# Refining a minibinder against RidA

The minibinder covered a compact surface on the bacterial enamine deaminase RidA: a short loop, the helix that follows it, and one glutamate on a neighboring strand. Hydrophobic side chains ran through this patch, with charged ones around them.

Target sequence: MAETFKHIAIDPDPLAAYFIAPAKQVGDLLFLSGQAAIDESGAIVGGGDFDSQLAQTFANIERVLAVAGSDLSKVVKVTIYMKDMSHFPKIVEARKRYFTAPYPADTTVEVKGLALPELMIEIDVIAAV

Starting binder sequence: RTLQELADQKDFNELAIRLGLALGIGDDDASFEIFFFLLDVYYELRAQGERGAADAEKVRKTLDGVEALYREDKDPRARRALAAIEEVRR

The two are predicted to dock like this:
């Protein structure tokens, strides 16, 4: 392993076919690829249901963090990409559910589209290990 | 801009953000004011039939989205809001 970079591997890895890592570690910081409502088989789950997609997205984040020896309490930055800002109150609820004070730094934006058209939300995080 | 000005301009994203922010800081008076204002807007848009359907759906999503936060709220207005969400879902 390079002295400054560590690849985080998961099995199964639905992102491998797209030539992106689940996460990379640099020093004490962990950089996750954006997570979305994709299950272990690579299938998009939740259909058009924002609650289901949000829950799966966080479950995927938790899985990658756990493999890297981290967890949600060590998240320092969250970037939330959503297609429909009407769901913003659910983002507020999710922050309270998944994090505790002092809360991570956050960016939340509405975007024209995500890489797969069925996706409603994508979240990337930076965490400590 | 007032809530009515935002609604007249169809700035439903700003209304959703203001509702979420009021809920986030625990400002019950602000969150209930915005919620019940949006509820009135929802029914006005529904009354427009097909012309209002897309806008009504955006507003419905916002109203529906506060359920979990209001379930935890002891203010009596939260029970009224939850009942209204049930009606909007029909």
């Amino acid at each position: 392993m390079a002295e400054t970079f560590k690849h985080i591997a998961i099995d199964p890895d639905p992102l491998a076919a797209y030539f992106i890592a689940p996460a990379k570690q640099v020093g004490d910081l962990l950089f996750l690829s954006g997570q979305a409502a994709i299950d272990e088989s690579g299938a998009i789950v939740g259909g058009g249901d924002f609650d289901s997609q949000l829950a799966q997205t966080f479950a995927n984040i938790e899985r990658v963090l756990a493999v890297a020896g981290s967890d949600l309490s060590k998240v320092v930055k969250v970037t939330i990409y959503m297609k429909d800002m009407s769901h913003f109150p659910k983002i507020v609820e999710a922050r309270k559910r998944y994090f505790t004070a002092p809360y991570p730094a956050d960016t939340t934006v509405e975007v024209k589209g995500l890489a797969l058209p069925e996706l409603m939300i994508e979240i990337d995080v930076i965490a400590a290990v | 801009r007032t809530l009515q000005e935002l609604a007249d301009q169809k700035d439903f994203n700003e209304l959703a953000i203001r509702l979420g922010l009021a809920l986030g800081i625990g400002d019950d008076d602000a969150s209930f004011e915005i919620f019940f204002f949006l509820l009135d807007v929802y029914y006005e848009l529904r009354a427009q039939g097909e012309r209002g359907a897309a806008d009504a759906e955006k507003v419905r999503k916002t109203l529906d989205g506060v359920e979990a936060l209001y379930r935890e709220d002891k203010d009596p207005r939260a029970r009224r809001a939850l009942a209204a969400i049930e009606e909007v879902r029909r």

The target's loop ran from D84 to H87, and its helix presented F88, P89, K90, V92, E93 and K96. Helix 2 of the binder lay against target M85, S86 and F88 and reached E110 on the strand, while helix 4 stretched from target D84 to E93.

All structures and changes in binding described here were computed, and none was measured. Each round made one change to the parent, meaning the best design up to that point.

## Round 1: G to M at position 65

G65, on the binder's helix 4, only grazed target P89 and K90. With methionine there, predicted engagement with the target faded sharply, and the parent was kept. The variant could not be placed reliably on the target, possibly because the helices lay too close to admit a long side chain.

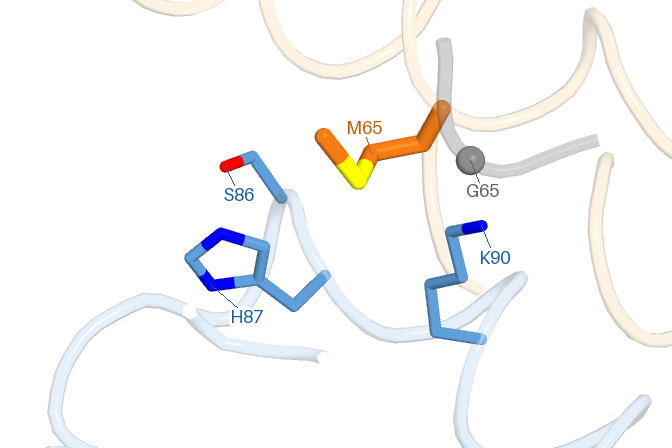
G to M at position 65, with the old residue in gray, the new one in orange, and target S86, H87 and K90 in blue. Only one of the repeated predictions is pictured each time, with dashes for its possible hydrogen bonds; a bond that most other predictions lack is treated as absent in the text.

## Round 2: G to Y at position 65

The same glycine, lightly touching target P89 and K90, was changed to tyrosine. Once the ring was in place, the binder was predicted to bind far more loosely, so G65 stayed. No dependable model of the complex emerged. A flexible chain and an aromatic ring had fared alike, which suggested a shortage of space.

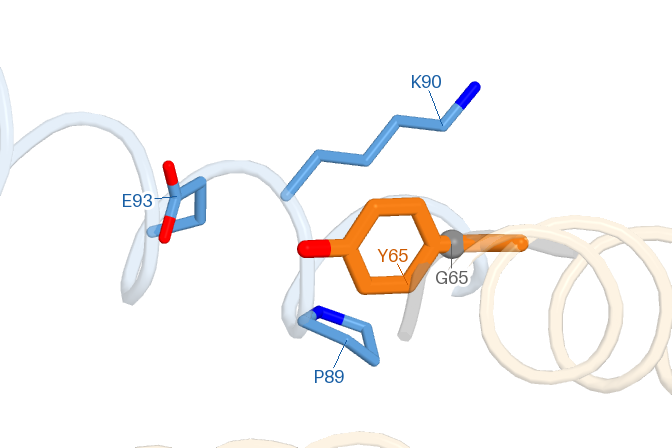
G to Y at position 65, with target P89, K90 and E93.

## Round 3: L to F at position 69

Binder L69, one turn further along helix 4, rested against target E93. Phenylalanine was a predicted gain for binding, and this variant became the parent. F69 kept the contact with E93 and also reached target V92. Its broad ring probably covered more nonpolar surface, spanning the valine and the carbon stem of the glutamate.

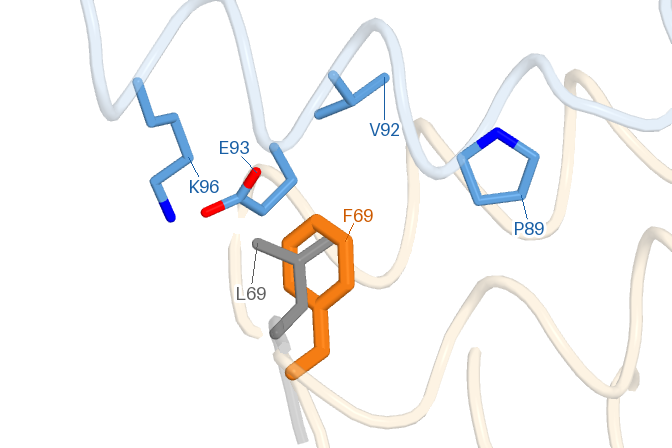
L to F at position 69, with target P89, V92, E93 and K96.

## Round 4: V to L at position 88

The binder's V88, on helix 5, had no lasting contact with the target. The leucine variant's predicted engagement remained steady, and the change was not kept. Leucine made no lasting contact either, so its extra carbon presumably had nothing on the target to cover.

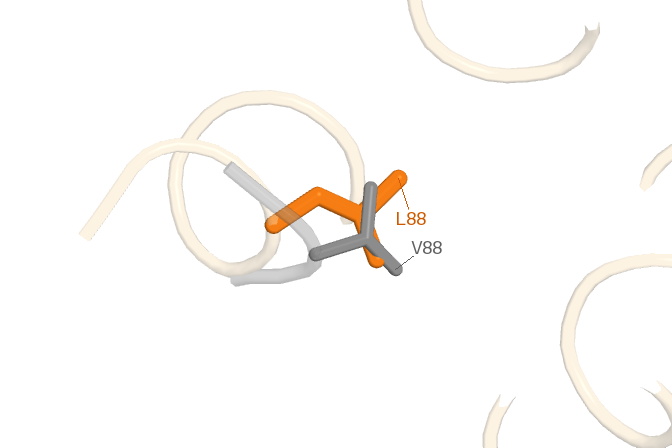
V to L at binder position 88, with no target residue near enough to draw.

## Round 5: L to Y at position 23

L23, on the binder's helix 2, brushed target K96. With tyrosine substituted, the binder was expected to bind more loosely, and leucine was retained. Y23 only skimmed target V92 and K96. Elsewhere, binder F69 gained contact with target P89, while binder K61 lost its packing against target S86. The ring may have shifted the binder without earning a firm contact itself.

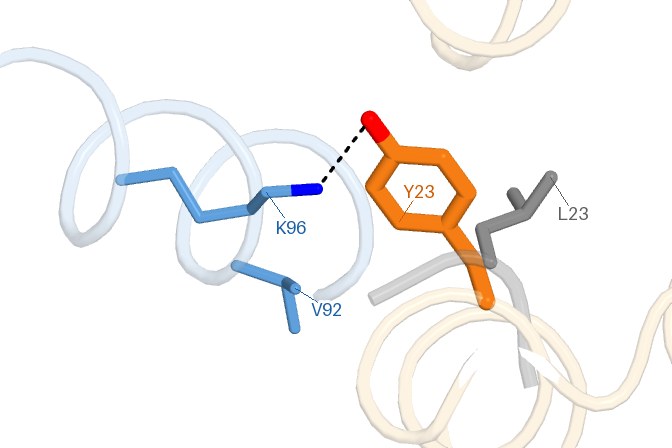
L to Y at position 23, with target V92 and K96.

## Round 6: G to A at position 24

Binder G24, on helix 2, formed a hydrogen bond through its backbone to target K96. Alanine was computed to be binding-neutral and was not carried forward. The hydrogen bond disappeared, and A24 lightly touched target V92. Either the bond was worth little or the new contact made up for it.

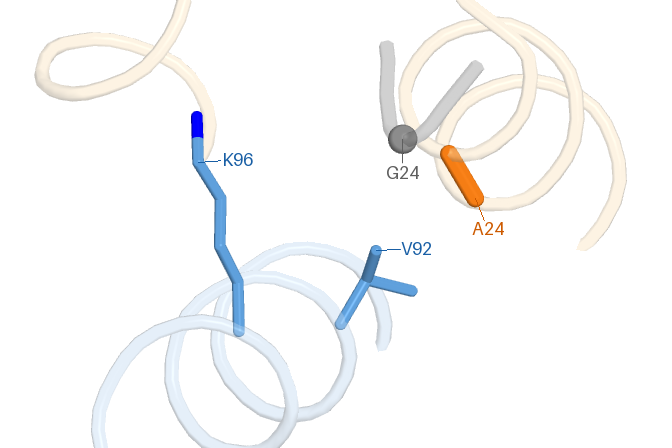
G to A at position 24, with target V92 and K96.

## Round 7: A to Y at position 16

Binder A16, on helix 2, sat against target S86. The tyrosine variant's modelled engagement faded, so alanine stayed. Y16 still met S86, but binder K58 lost its salt bridge to target D84 and its backbone hydrogen bond to S86, and binder K61 no longer lay against S86. The ring seemingly disturbed the fit of helix 4 on the loop.

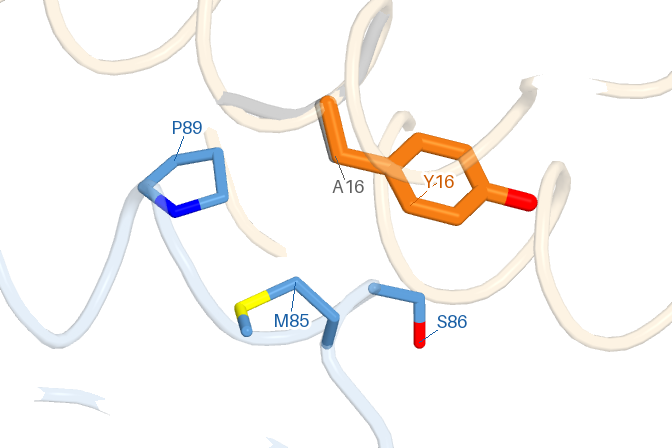
A to Y at position 16, with target M85, S86 and P89.

## Round 8: N to V at position 13

Binder N13, on helix 2, touched target M85 and hydrogen-bonded to E110. Given valine instead, the binder was predicted to bind about as before, and the parent stood. V13 kept the M85 contact, but its side chain could not form the hydrogen bond. Binder A68 gained contact with target E93, while binder K58 lost its salt bridge to target D84 and binder V66 its packing against target P89. These shifts may have been minor or offsetting.

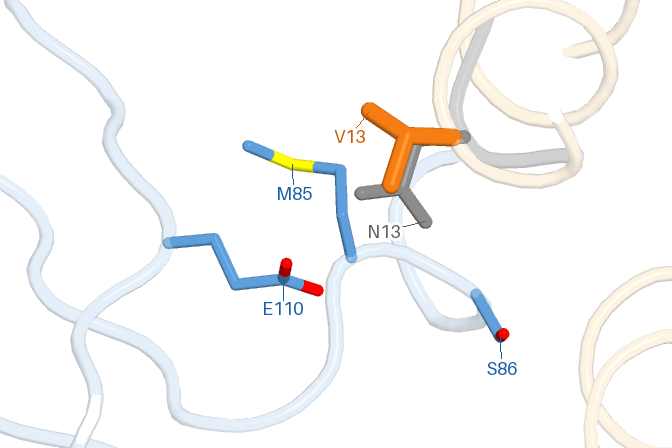
N to V at position 13, with target M85, S86 and E110.

## Round 9: G to L at position 20

Binder G20, on helix 2, made glancing contact with target F88, P89 and V92. Leucine was a large predicted loss for binding and was discarded. No trustworthy bound arrangement was found. Although leucine suits such hydrophobic neighbors chemically, the absence of a side chain was probably what let the helix approach them.

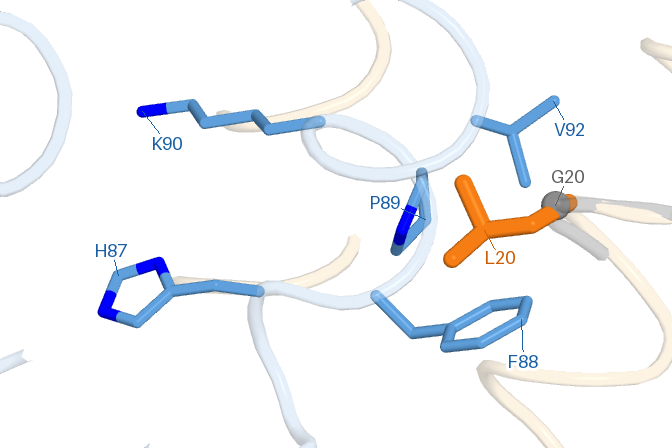
G to L at position 20, laid onto the parent's pose, with target H87, F88, P89, K90 and V92.

## Round 10: G to M at position 24

Binder G24, with its backbone hydrogen bond to target K96, was changed to methionine. Predicted engagement weakened, and glycine remained. M24 lay against target V92, and the hydrogen bond was gone. Alanine had lost that bond without penalty, so the likelier cost was fitting in a longer side chain.

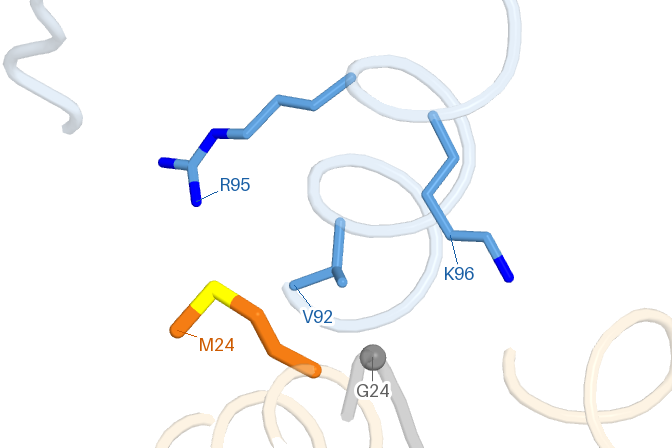
G to M at position 24, with target V92, R95 and K96.

## Round 11: D to T at position 64

Binder D64, on helix 4, had formed a salt bridge with target K90 in the starting design but only grazed it in the parent. With threonine in its place, the binder was expected to bind much as before, and aspartate was kept. T64 had no persistent target contact, suggesting that this charge pair contributed little.

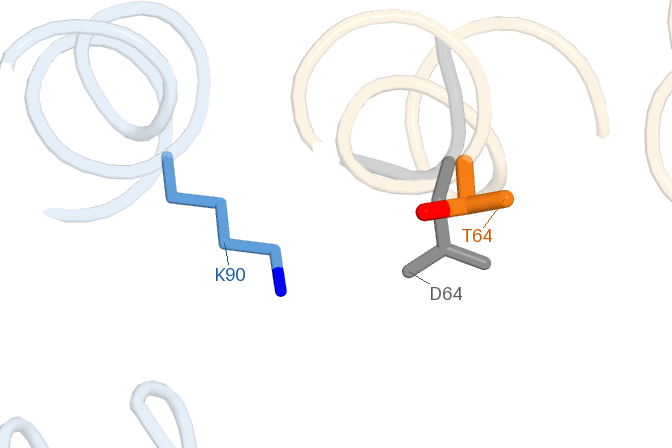
D to T at position 64, with target K90.

## Round 12: K to R at position 58

Binder K58, on helix 4, formed a salt bridge with target D84 and hydrogen-bonded to S86 through both backbone and side chain. Arginine was a computed gain for binding and joined F69 in the new parent. R58 retained only the backbone hydrogen bond, and binder V66 lost its packing against target P89. Arginine offers longer reach and more hydrogen bond donors, but the modelled contacts did not explain the gain.

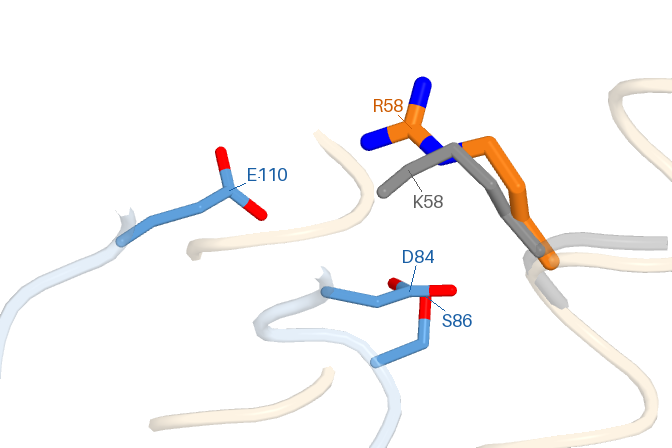
K to R at position 58, with target D84, S86 and E110.

## Round 13: F to K at position 69

Binder F69 lay across target V92 and E93. The lysine variant's predicted engagement fell steeply, so phenylalanine stayed. K69 scarcely reached E93 and formed no salt bridge despite its opposite charge. Together with the leucine comparison, this implied that the site rewarded nonpolar coverage more than charge matching.

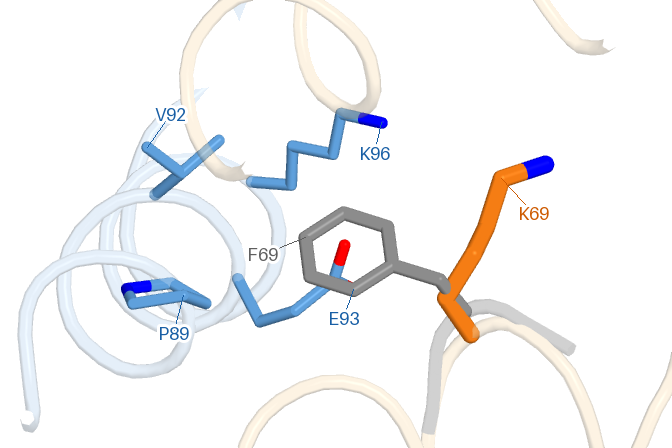
F to K at position 69, with target P89, V92, E93 and K96.

## Round 14: G to K at position 24

Binder G24 still hydrogen-bonded through its backbone to target K96. Once lysine replaced it, the binder was predicted to bind far more loosely, and the change was dropped. The variant had no well-defined placement on the target. Lysine may have combined the bulk of methionine with repulsion from K96.

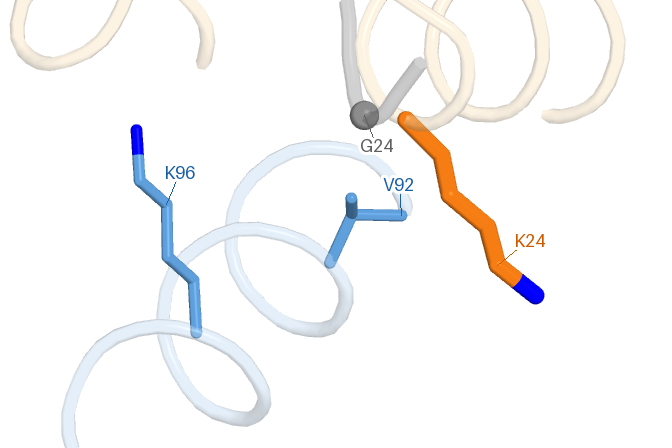
G to K at position 24, with target V92 and K96.

## Round 15: A to L at position 16

The methyl group of binder A16 rested on target S86. Leucine was a large computed loss for binding, and the parent was unchanged. The complex could not be modelled with confidence. Crowding against the loop was plausible, but the larger tyrosine had cost less in an earlier parent, so leucine's branched shape may also have mattered.

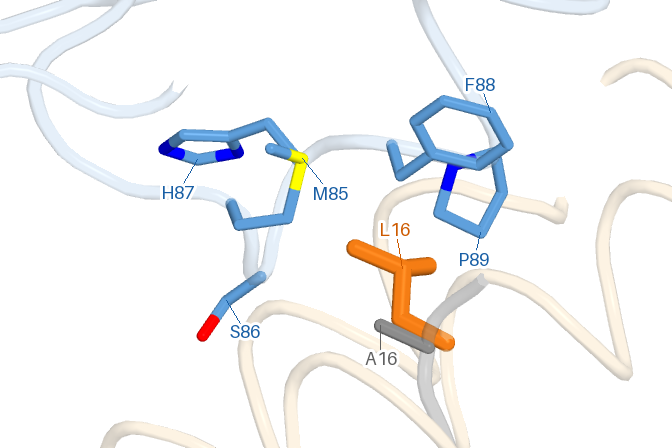
A to L at position 16, laid onto the parent's pose, with target M85, S86, H87, F88 and P89.

## Round 16: K to N at position 61

Binder K61, on helix 4, formed a salt bridge with target D84 and lay against S86 and H87. The asparagine variant's predicted engagement intensified, and it became the parent. N61 gave up the salt bridge, kept the packing and added a hydrogen bond to S86. Binder R58 exchanged its backbone bond to S86 for a salt bridge with D84, and binder T62 gained a backbone-to-backbone hydrogen bond with S86. The shorter, neutral side chain probably let helix 4 settle on the loop while leaving D84 to the arginine.

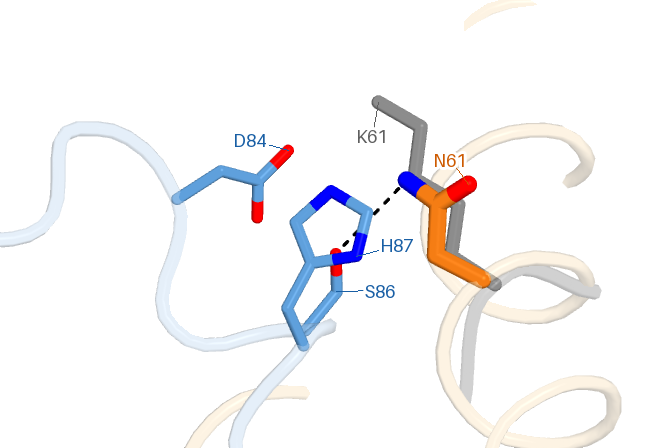
K to N at position 61, with target D84, S86 and H87.

## Round 17: A to E at position 83

Binder A83, on helix 5, made no sustained contact with the target. Carrying glutamate there, the binder was expected to bind as before, and alanine was retained. E83 also stayed clear of the interface, where its charge presumably had little influence.

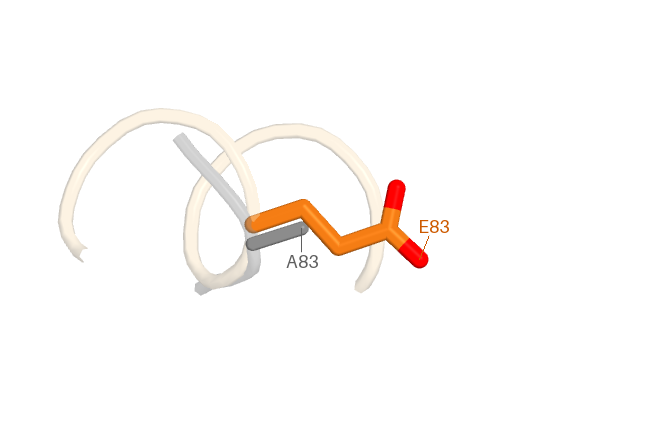
A to E at binder position 83, with no target residue near enough to draw.

## Round 18: N to F at position 13

Binder N13 still touched target M85 and hydrogen-bonded to E110. Phenylalanine was predicted to be binding-neutral and was not kept. F13 leaned on both target residues without the hydrogen bond, and binder G24 lost its bond to target K96. Added packing may have balanced the lost polar contacts.

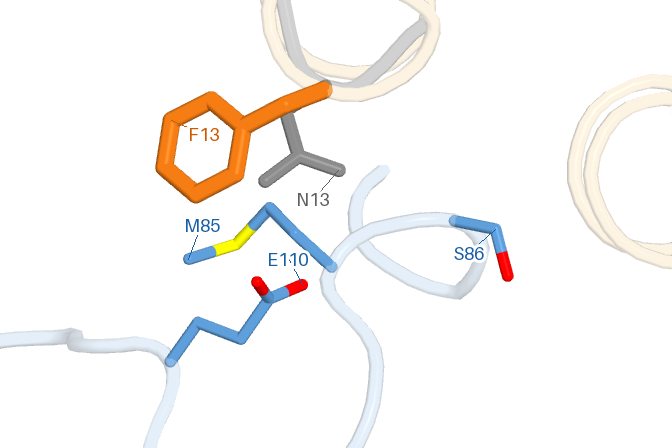
N to F at position 13, with target M85, S86 and E110.

## Round 19: N to D at position 13

The same asparagine, against target M85 and bonded to E110, was changed to aspartate. Predicted engagement held steady, and N13 stayed. D13 kept the M85 contact but brought a negative charge near target D84 and E110. The lack of a clear penalty suggested a position open enough for water to screen the repulsion.

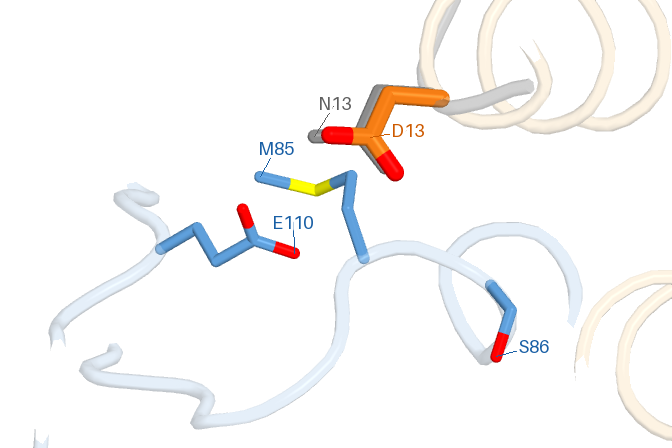
N to D at position 13, with target M85, S86 and E110.

## The resulting design

The best design came from round 16 and carried three changes: L to F at position 69, K to R at position 58, and K to N at position 61. It was predicted to bind far better than the starting design, and its interface was modelled with confidence.

Final binder sequence: RTLQELADQKDFNELAIRLGLALGIGDDDASFEIFFFLLDVYYELRAQGERGAADAERVRNTLDGVEAFYREDKDPRARRALAAIEEVRR

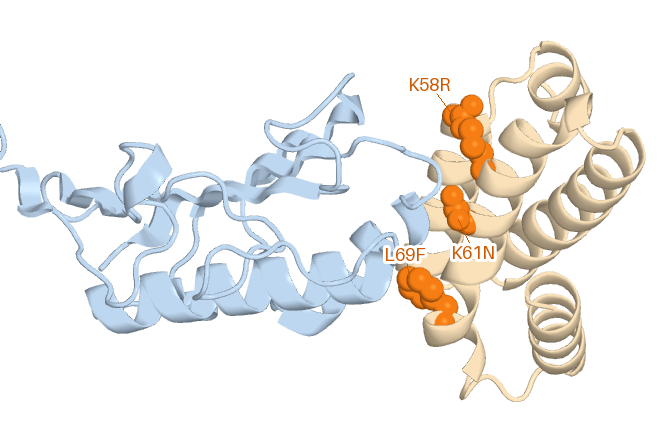
The whole final complex, with the target in pale blue, the binder in pale orange, and the side chains that differ from the start as orange spheres.

## What this target wants from a binder

At the target's loop, the predictions favored polar partners on binder helix 4: arginine at position 58 to pair with D84, and a short, neutral asparagine at 61 to hydrogen-bond with S86 and lie against H87. On the target's helix, they favored an aromatic ring at binder position 69, covering V92 and E93. Other contacts were present but untested: binder I17 and L21 against target F88, I17 also against M85, binder T62 bonded to the backbone of target S86, and binder A68 against target E93.

The predictions also favored keeping residues small where the proteins came close, with glycine at binder positions 20 and 65, alanine at 16, and glycine or alanine at 24. They argued against bulky side chains at those sites, tyrosine at 23, and lysine at 24 or 69. Binder position 13 accepted varied side chains, all of which touched target M85, while the changes tried at 64 and on helix 5 offered no predicted benefit.